The target was an NADP-dependent oxidoreductase domain-containing protein from Mycosphaerellales.

Target sequence: MPTHRGSILTAGLGRFAATDANAQAHFGPGAGERARELLATSVEKAKNAGFDVVTIDINPNEPGESLDRFLSTLRSGDFVGVNIGYGVRGHKEHTELFEKLLNHAWACKPGIKIMFSNGPDEVITAIKRSFPEAFAESN

Starting minibinder sequence: SKEELEKLLEEAFLLQIELLDAMQRAGVVNVKEIIAFKRIYVDLKDMIEKGEDEEEVKKKIEEFKKILEEKIKEAEEIEASQ

The two are predicted to dock like this:
Amino acid sequence: MPTHRGSILTAGLGRFAATDANAQAHFGPGAGERARELLATSVEKAKNAGFDVVTIDINPNEPGESLDRFLSTLRSGDFVGVNIGYGVRGHKEHTELFEKLLNHAWACKPGIKIMFSNGPDEVITAIKRSFPEAFAESN
Amino acid sequence: SKEELEKLLEEAFLLQIELLDAMQRAGVVNVKEIIAFKRIYVDLKDMIEKGEDEEEVKKKIEEFKKILEEKIKEAEEIEASQ
Repeated sequence: MPTHRGSILTAGLGRFAATDANAQAHFGPGAGERARELLATSVEKAKNAGFDVVTIDINPNEPGESLDRFLSTLRSGDFVGVNIGYGVRGHKEHTELFEKLLNHAWACKPGIKIMFSNGPDEVITAIKRSFPEAFAESN
Repeated sequence: SKEELEKLLEEAFLLQIELLDAMQRAGVVNVKEIIAFKRIYVDLKDMIEKGEDEEEVKKKIEEFKKILEEKIKEAEEIEASQ
């Protein structure tokens, strides 16, 4: 059994990528479904390495509601890290949302490990970079 | 080429990650700086996607990388002094 190493809270567009103009322009038709499938693979790989990944789908058309869900979740658990996905970080149109997520997460849990990913399939990569000791074991 | 610029921008992203890790190790995380670097990243990405002058964009990405490298060195010096 893998050693339990903690929980990671990740914020990404998820299913809302299907209706976000920036995600559709970047990823093409079906962006929300593809993002969810790729994220599920990362989550499974992270779990095999001992990390429980909790996902908050950010609706950029309802940023206050999304921020509230993110912060409520962050406060309710023992998270070792937060990851902000490319759909929020990589587009100019979501800059204010990115700022609010980061500022409030830091105020809520100062010193928490901050992570960024370049796609939902790269959440596992961000975890590897932030917790390399969890992946140094062979076999 | 556009592929070359995208590779350079990916290298800048990895430097941003390295900087974040160095800041966290040194206990000097500066959220305002992280936000500023995110703004620079998305501006450069937009320039690539719009097909702006590739030599000018390349120069800007290289300047961004240089700033990130300098900040990494600063954070590492703070860590070493602790």

All structures and binding effects described here were predicted by computation, and none was measured.

## Candidate 1: I17P

With I17P, the binder's predicted association with the target deteriorated. In binder helix 1, isoleucine had rested against target R129; proline touched target F116 instead, and binder Q16 picked up contacts with target R89 and F116. Proline lacks a backbone amide hydrogen, so helix strain was a plausible cost. The starting design remained the incumbent.

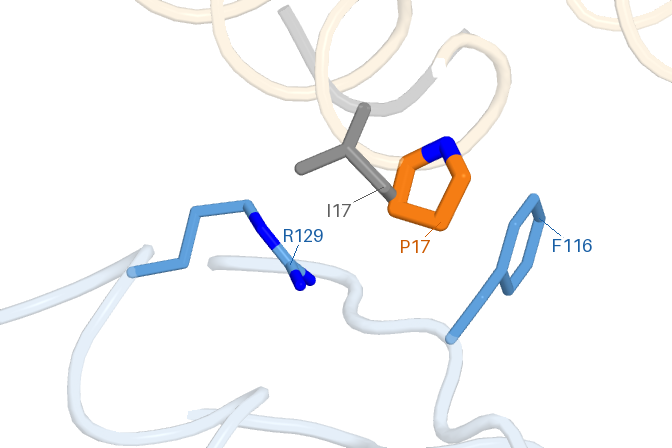
I17P beside target F116 and R129, with the old side chain gray, the new one orange and target residues blue. In every panel, a dashed line is a polar contact in that particular model; only those that persist from model to model count as bonds in the text.

## Candidate 2: V31I

I read V31I as a predicted gain for binding. Near the start of binder helix 2, valine had touched target L102, N103 and W106, while isoleucine kept only L102 and W106. Its extra carbon may have filled this hydrophobic patch more snugly. The candidate became the incumbent.

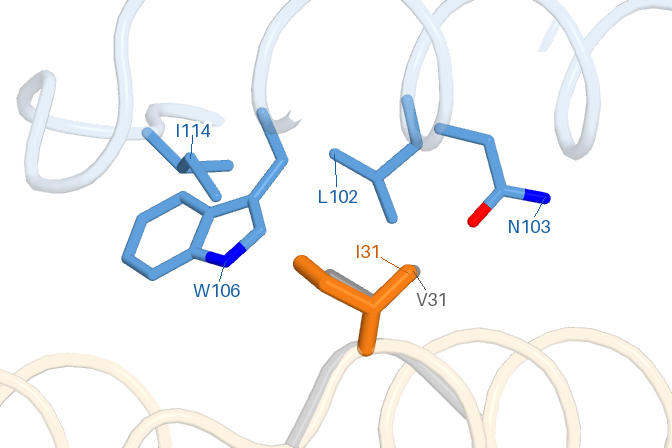
V31I with target L102, N103, W106 and I114.

## Candidate 3: L20Y and K38I

The binder bearing L20Y and K38I was predicted to engage the target less tightly than the incumbent. In helix 1, L20 had lain against target I114 and F116, but tyrosine found no lasting partner. In helix 2, I38 touched target R89, F98 and F116, giving up lysine's hydrogen bonds to target T95 and the H91 backbone. Binder Q24 also lost its bond to the target I114 backbone. Neither substitution could be blamed alone, and both were dropped.

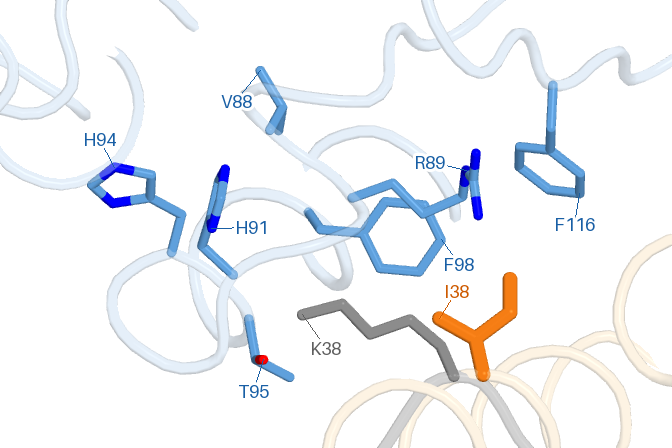
K38I amid target R89, H91, T95, F98 and F116.

## Candidate 4: F13W and V42F

With F13W and V42F, the modelled association improved. In helix 1, F13 had touched target R89 and N118; tryptophan spread across Y86, R89 and G90 and hydrogen-bonded to N118. In helix 2, F42 kept valine's target partners, G90, H91 and K92. Broad rings probably suited the exposed backbone around G90, outweighing the loss of binder K38's hydrogen bonds to target H91 and T95 and binder D43's salt bridge to target K92. The pair shared the credit and entered the incumbent.

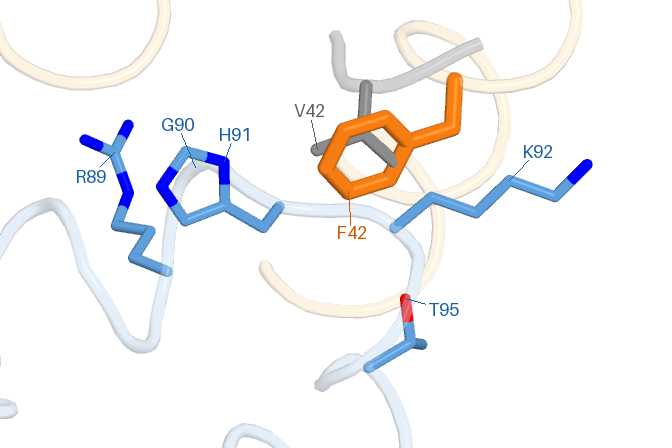
V42F beside target G90, H91 and K92.

## Candidate 5: K38N

K38N came out as a gain for predicted binding. Lysine had touched target R89 and F98 and hydrogen-bonded to the R89 backbone, whereas asparagine met only F98. The contacts did not explain the gain, although removing a positive charge near the target's arginine may have helped. N38 was carried forward in the new incumbent.

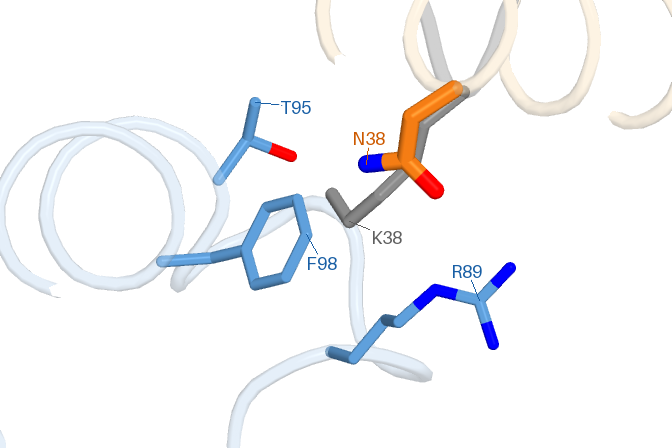
K38N with target R89, T95 and F98.

## Candidate 6: I17V

The binder bearing I17V was expected to hold the target about as tightly as the incumbent. Valine traded target R129 for F116, while binder D21 lost its packing against target R129 and binder R39 left target T95. Proline had made the same trade, which suggested that its penalty came from the backbone rather than the change of partner. I17 stayed.

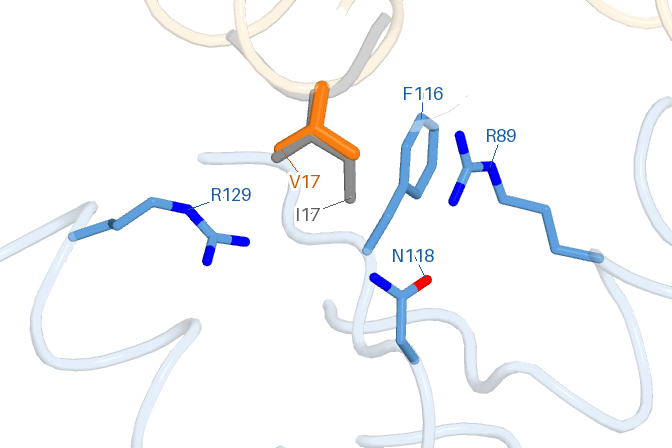
I17V with target F116 and R129.

## Candidate 7: I31A and R39M

With I31A and R39M, the predicted association deteriorated sharply. Alanine kept target L102 but no longer reached W106. Further along helix 2, methionine touched target K92, abandoning arginine's contact with T95 and salt bridge to E99. The binder repositioned, and its W13 lost target Y86, G90 and the hydrogen bond to N118. Either the missing hydrophobic bulk or the missing charge could have been responsible, and neither substitution was kept.

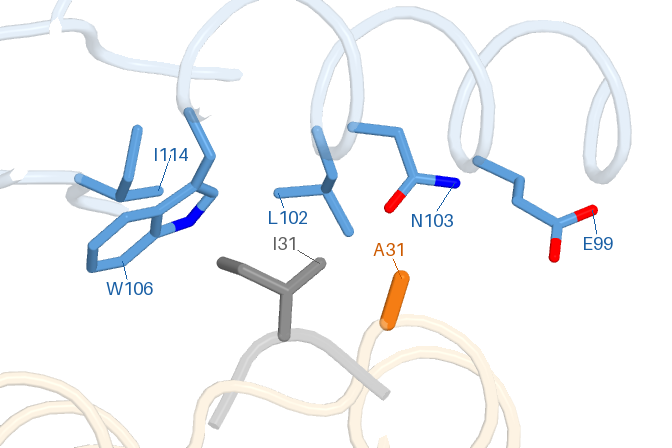
I31A with target L102, N103 and W106.

## Candidate 8: D21P

I counted D21P as a large predicted loss for binding. Aspartate had formed a salt bridge from helix 1 to target R129, which proline merely touched. Binder Q24 also stopped packing against target I114, and binder I35 replaced I34 against target L102. A proline inside the helix probably disturbed the placement of its neighbours. The incumbent stood.

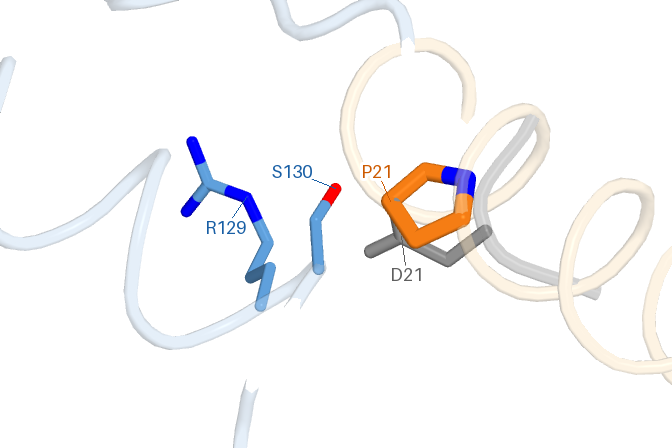
D21P beside target R129 and S130.

## Candidate 9: Q24M

The binder bearing Q24M engaged the target far less tightly than the incumbent in the model. Late in helix 1, glutamine had lain against target K113 and I114 and hydrogen-bonded to the backbone of I114, in a strand. Methionine kept both neighbours and added W106, but could not replace that bond. The binder settled differently, with its W13 losing target Y86, G90 and the N118 hydrogen bond. Extra nonpolar contact seemed a poor substitute for the polar anchor, and Q24 stayed.

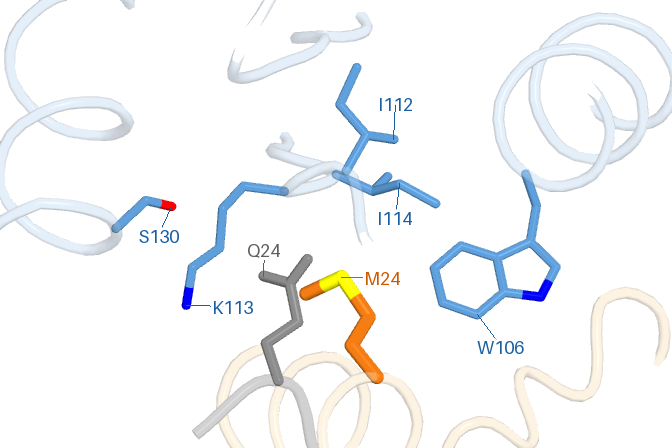
Q24M with target W106, K113 and I114.

## Candidate 10: D21N

With D21N, the computed association held roughly steady. Asparagine gave up the salt bridge and only grazed target R129 and S130. The charge pair therefore appeared dispensable, which favored backbone disruption as the explanation for D21P. The incumbent kept D21.

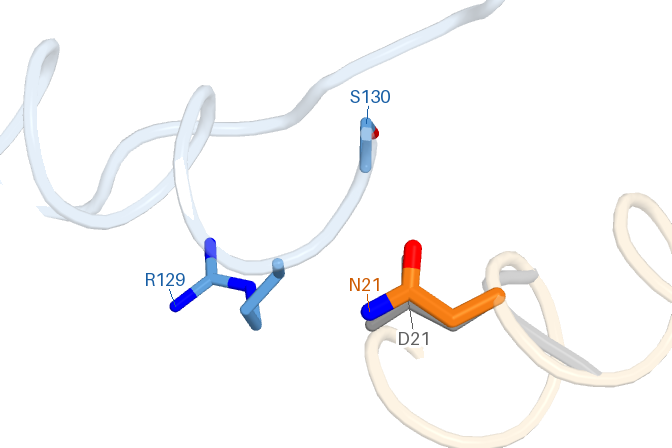
D21N near target R129 and S130.

## Candidate 11: Q16Y and D21E

Together, Q16Y and D21E amounted to a large loss for predicted binding. In helix 1, Q16 had only brushed target R89, while tyrosine settled against F116. E21 kept the charge but scarcely reached target R129. Binder N38 gained hydrogen bonds to target R89, but binder W13 left target Y86, R89 and G90. Given the tolerance of D21N, the displaced tryptophan seemed a likelier cause than the broken salt bridge, though neither substitution was isolated. Both were discarded.

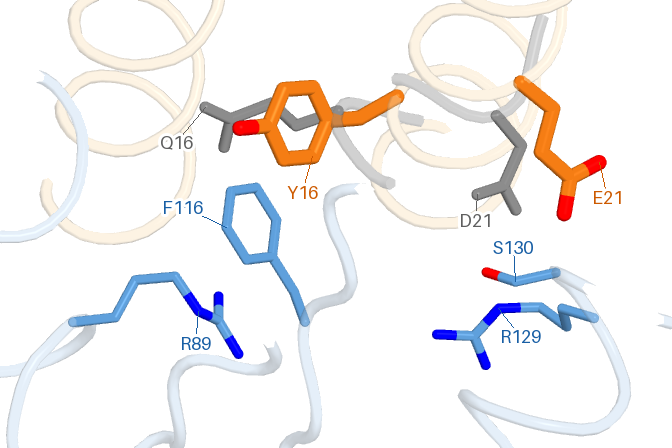
Q16Y and D21E with target R89, F116, R129 and S130.

## Candidate 12: D46E

The binder bearing D46E was predicted to engage the target about as tightly as the incumbent. Both acids formed a salt bridge from helix 2 to target K92, whose flexible side chain could presumably accommodate either length. Binder R39 lost target T95 at no evident cost. D46 was retained.

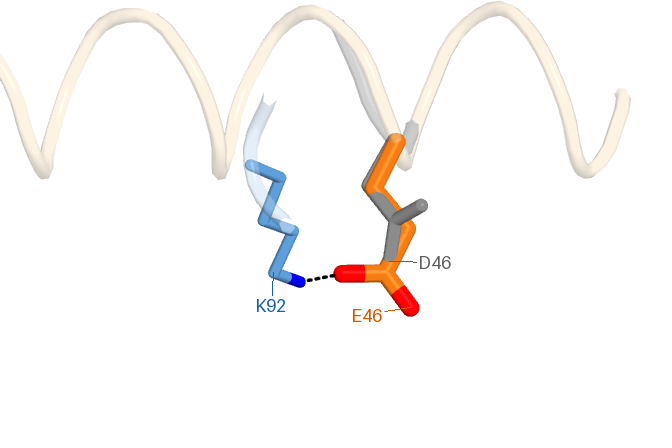
D46E beside target K92.

## Candidate 13: R39K and F42W

With R39K and F42W, the modelled association weakened. Lysine kept the salt bridge to target E99 but lost T95, and tryptophan met the same target G90, H91 and K92 as phenylalanine. The T95 contact had already vanished harmlessly in other candidates, so the contacts left this result unexplained. The incumbent was unchanged.

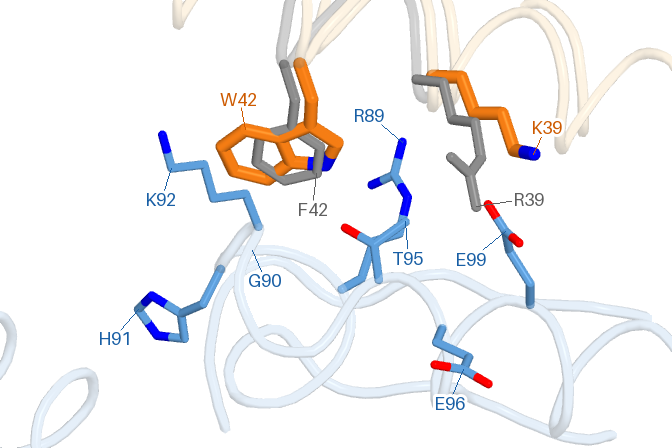
R39K and F42W with target G90, H91, K92, T95 and E99.

## Candidate 14: Q24I

I took Q24I as a major predicted loss for binding. Isoleucine touched target W106, G111 and I114, but lost K113 and the backbone hydrogen bond. As with methionine, the binder moved, and its W13 gave up target Y86, G90 and the bond to N118. This strengthened the inference that a polar group at position 24 helped align the whole helix. Q24 was kept.

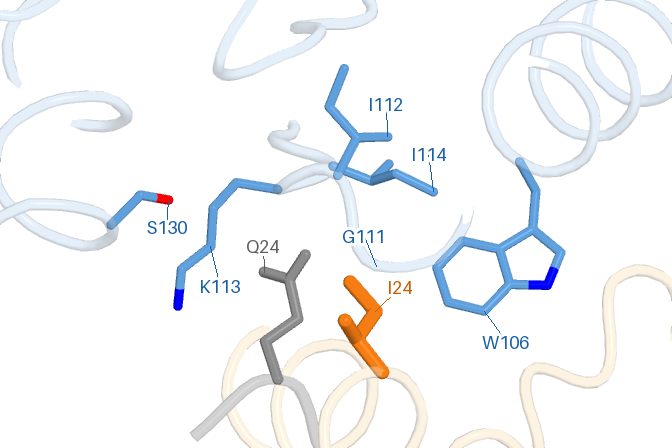
Q24I with target W106, G111, K113 and I114.

## Candidate 15: Q24W

The binder bearing Q24W was expected to engage the target much less tightly than the incumbent. Tryptophan touched only target K113; although its ring can donate a hydrogen bond, it made none to I114. Binder W13 again lost target Y86, G90 and the N118 bond, and a new salt bridge from binder D21 to target K113 did not compensate. The candidate was set aside.

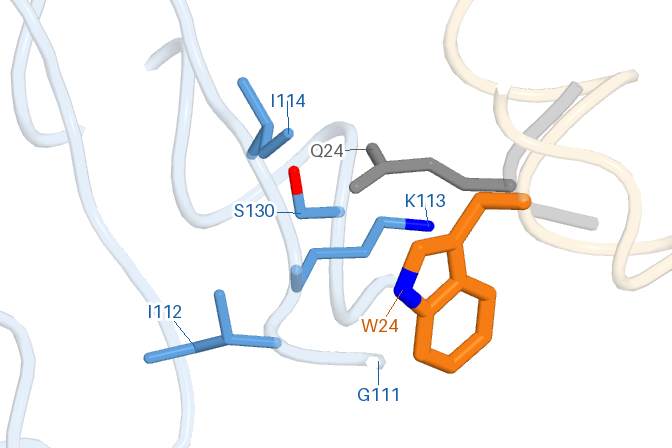
Q24W near target K113 and I114.

## Candidate 16: W13F and Q24N

With W13F and Q24N, the predicted association deteriorated. Phenylalanine still covered target Y86, R89 and G90 but had no donor for N118. Asparagine kept target K113 and the I114 backbone bond, while losing glutamine's packing against I114. The preserved bond may have kept the decline milder than for the single substitutions at position 24. The cost could not be divided between the two changes, and neither was adopted.

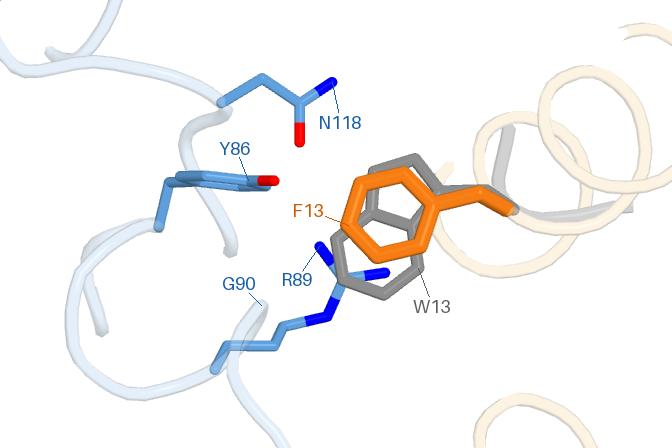
W13F with target Y86, R89, G90 and N118.

## Candidate 17: L14Y and Q24Y

L14Y with Q24Y registered as a loss for computed binding. In helix 1, Y14 only skimmed target N118, as leucine had. Y24 touched target W106, I112, K113 and I114 and hydrogen-bonded to the backbones of I112 and I114, while binder I35 replaced I34 against target L102. Keeping the strand bond again coincided with a milder decline, but these richer contacts did not explain why there was a decline at all. The incumbent stood.

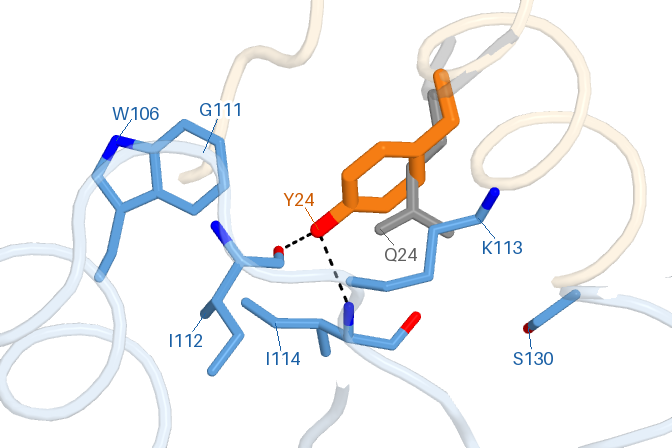
Q24Y with target W106, I112, K113 and I114.

## Candidate 18: L14E

The binder bearing L14E matched the incumbent in predicted tightness, or nearly so. Glutamate turned leucine's glancing contact with target N118 into a hydrogen bond. At the rim of the interface, such a bond may only have replaced one to water. L14 stayed.

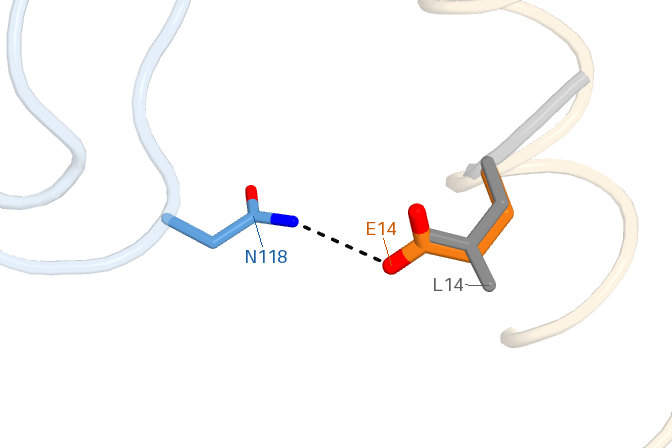
L14E beside target N118.

## Candidate 19: L20Q and F42L

With L20Q and F42L, the modelled association worsened. Q20 left target I114, kept F116, and gained F98 and a hydrogen bond to R89. L42 moved from the target's G90, H91 and K92 to T95, E96 and E99. The binder sat in a new position, with its W13 against target H91 and K92 and away from Y86, R89 and N118. A polar residue in the hydrophobic centre or the missing ring could each have caused the slide. Neither was carried forward.

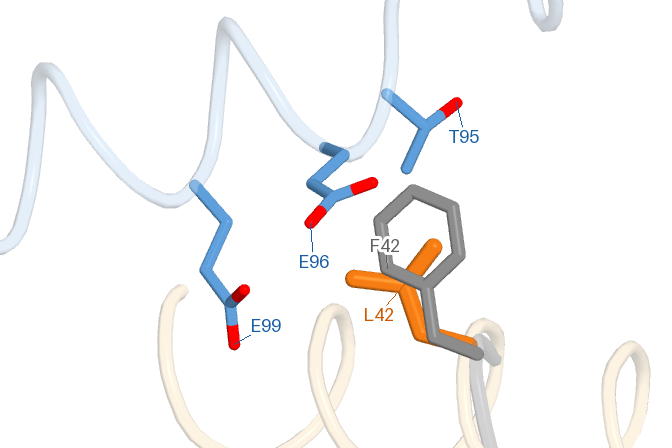
F42L with target T95, E96 and E99, with the old binder laid onto the new pose.

## Final design

The best design overall was candidate 5, carrying F13W, V31I, K38N and V42F. Its predicted binding was far better than that of the start, and its interface was modelled with confidence.

Final sequence: SKEELEKLLEEAWLLQIELLDAMQRAGVVNIKEIIAFNRIYFDLKDMIEKGEDEEEVKKKIEEFKKILEEKIKEAEEIEASQ

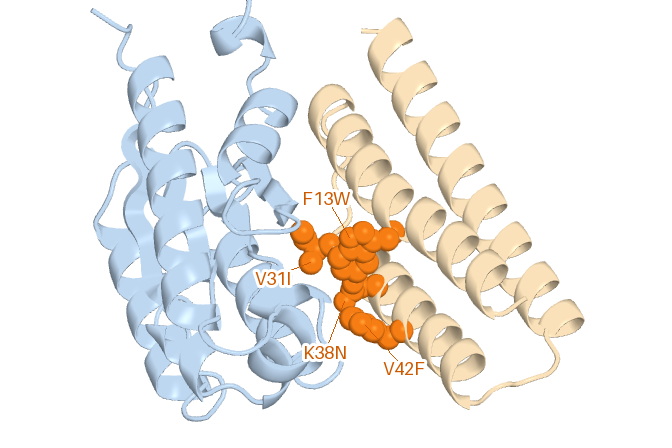
The final complex, with the target pale blue, the binder pale orange and side chains differing from the start as orange spheres.

## What this target wanted

The predictions favored two polar anchors on binder helix 1. W13 covered target Y86, R89 and G90 while bonding to N118, and Q24 bonded to the target I114 backbone. Every replacement of Q24 fared worse, especially those lacking that bond, and most of the large losses also dislodged W13.

In the hydrophobic centre, the models favored aliphatic side chains: binder L20 against target I114 and F116, I31 against L102 and W106, and I34 against L102 and F116. Isoleucine beat valine at position 31. Further along helix 2, they preferred neutral asparagine to lysine at 38, and retained F42 over the target's G90 to K92 and R39 paired with target E99. The evidence for positions 13, 20, 39 and 42 came only from paired substitutions.

The margins were more forgiving in the predictions, accepting glutamate at binder positions 14 and 46, valine at 17 and asparagine at 21. The main things to avoid were proline within helix 1, a hydrophobic residue at 24, and added contacts that came at the price of either anchor.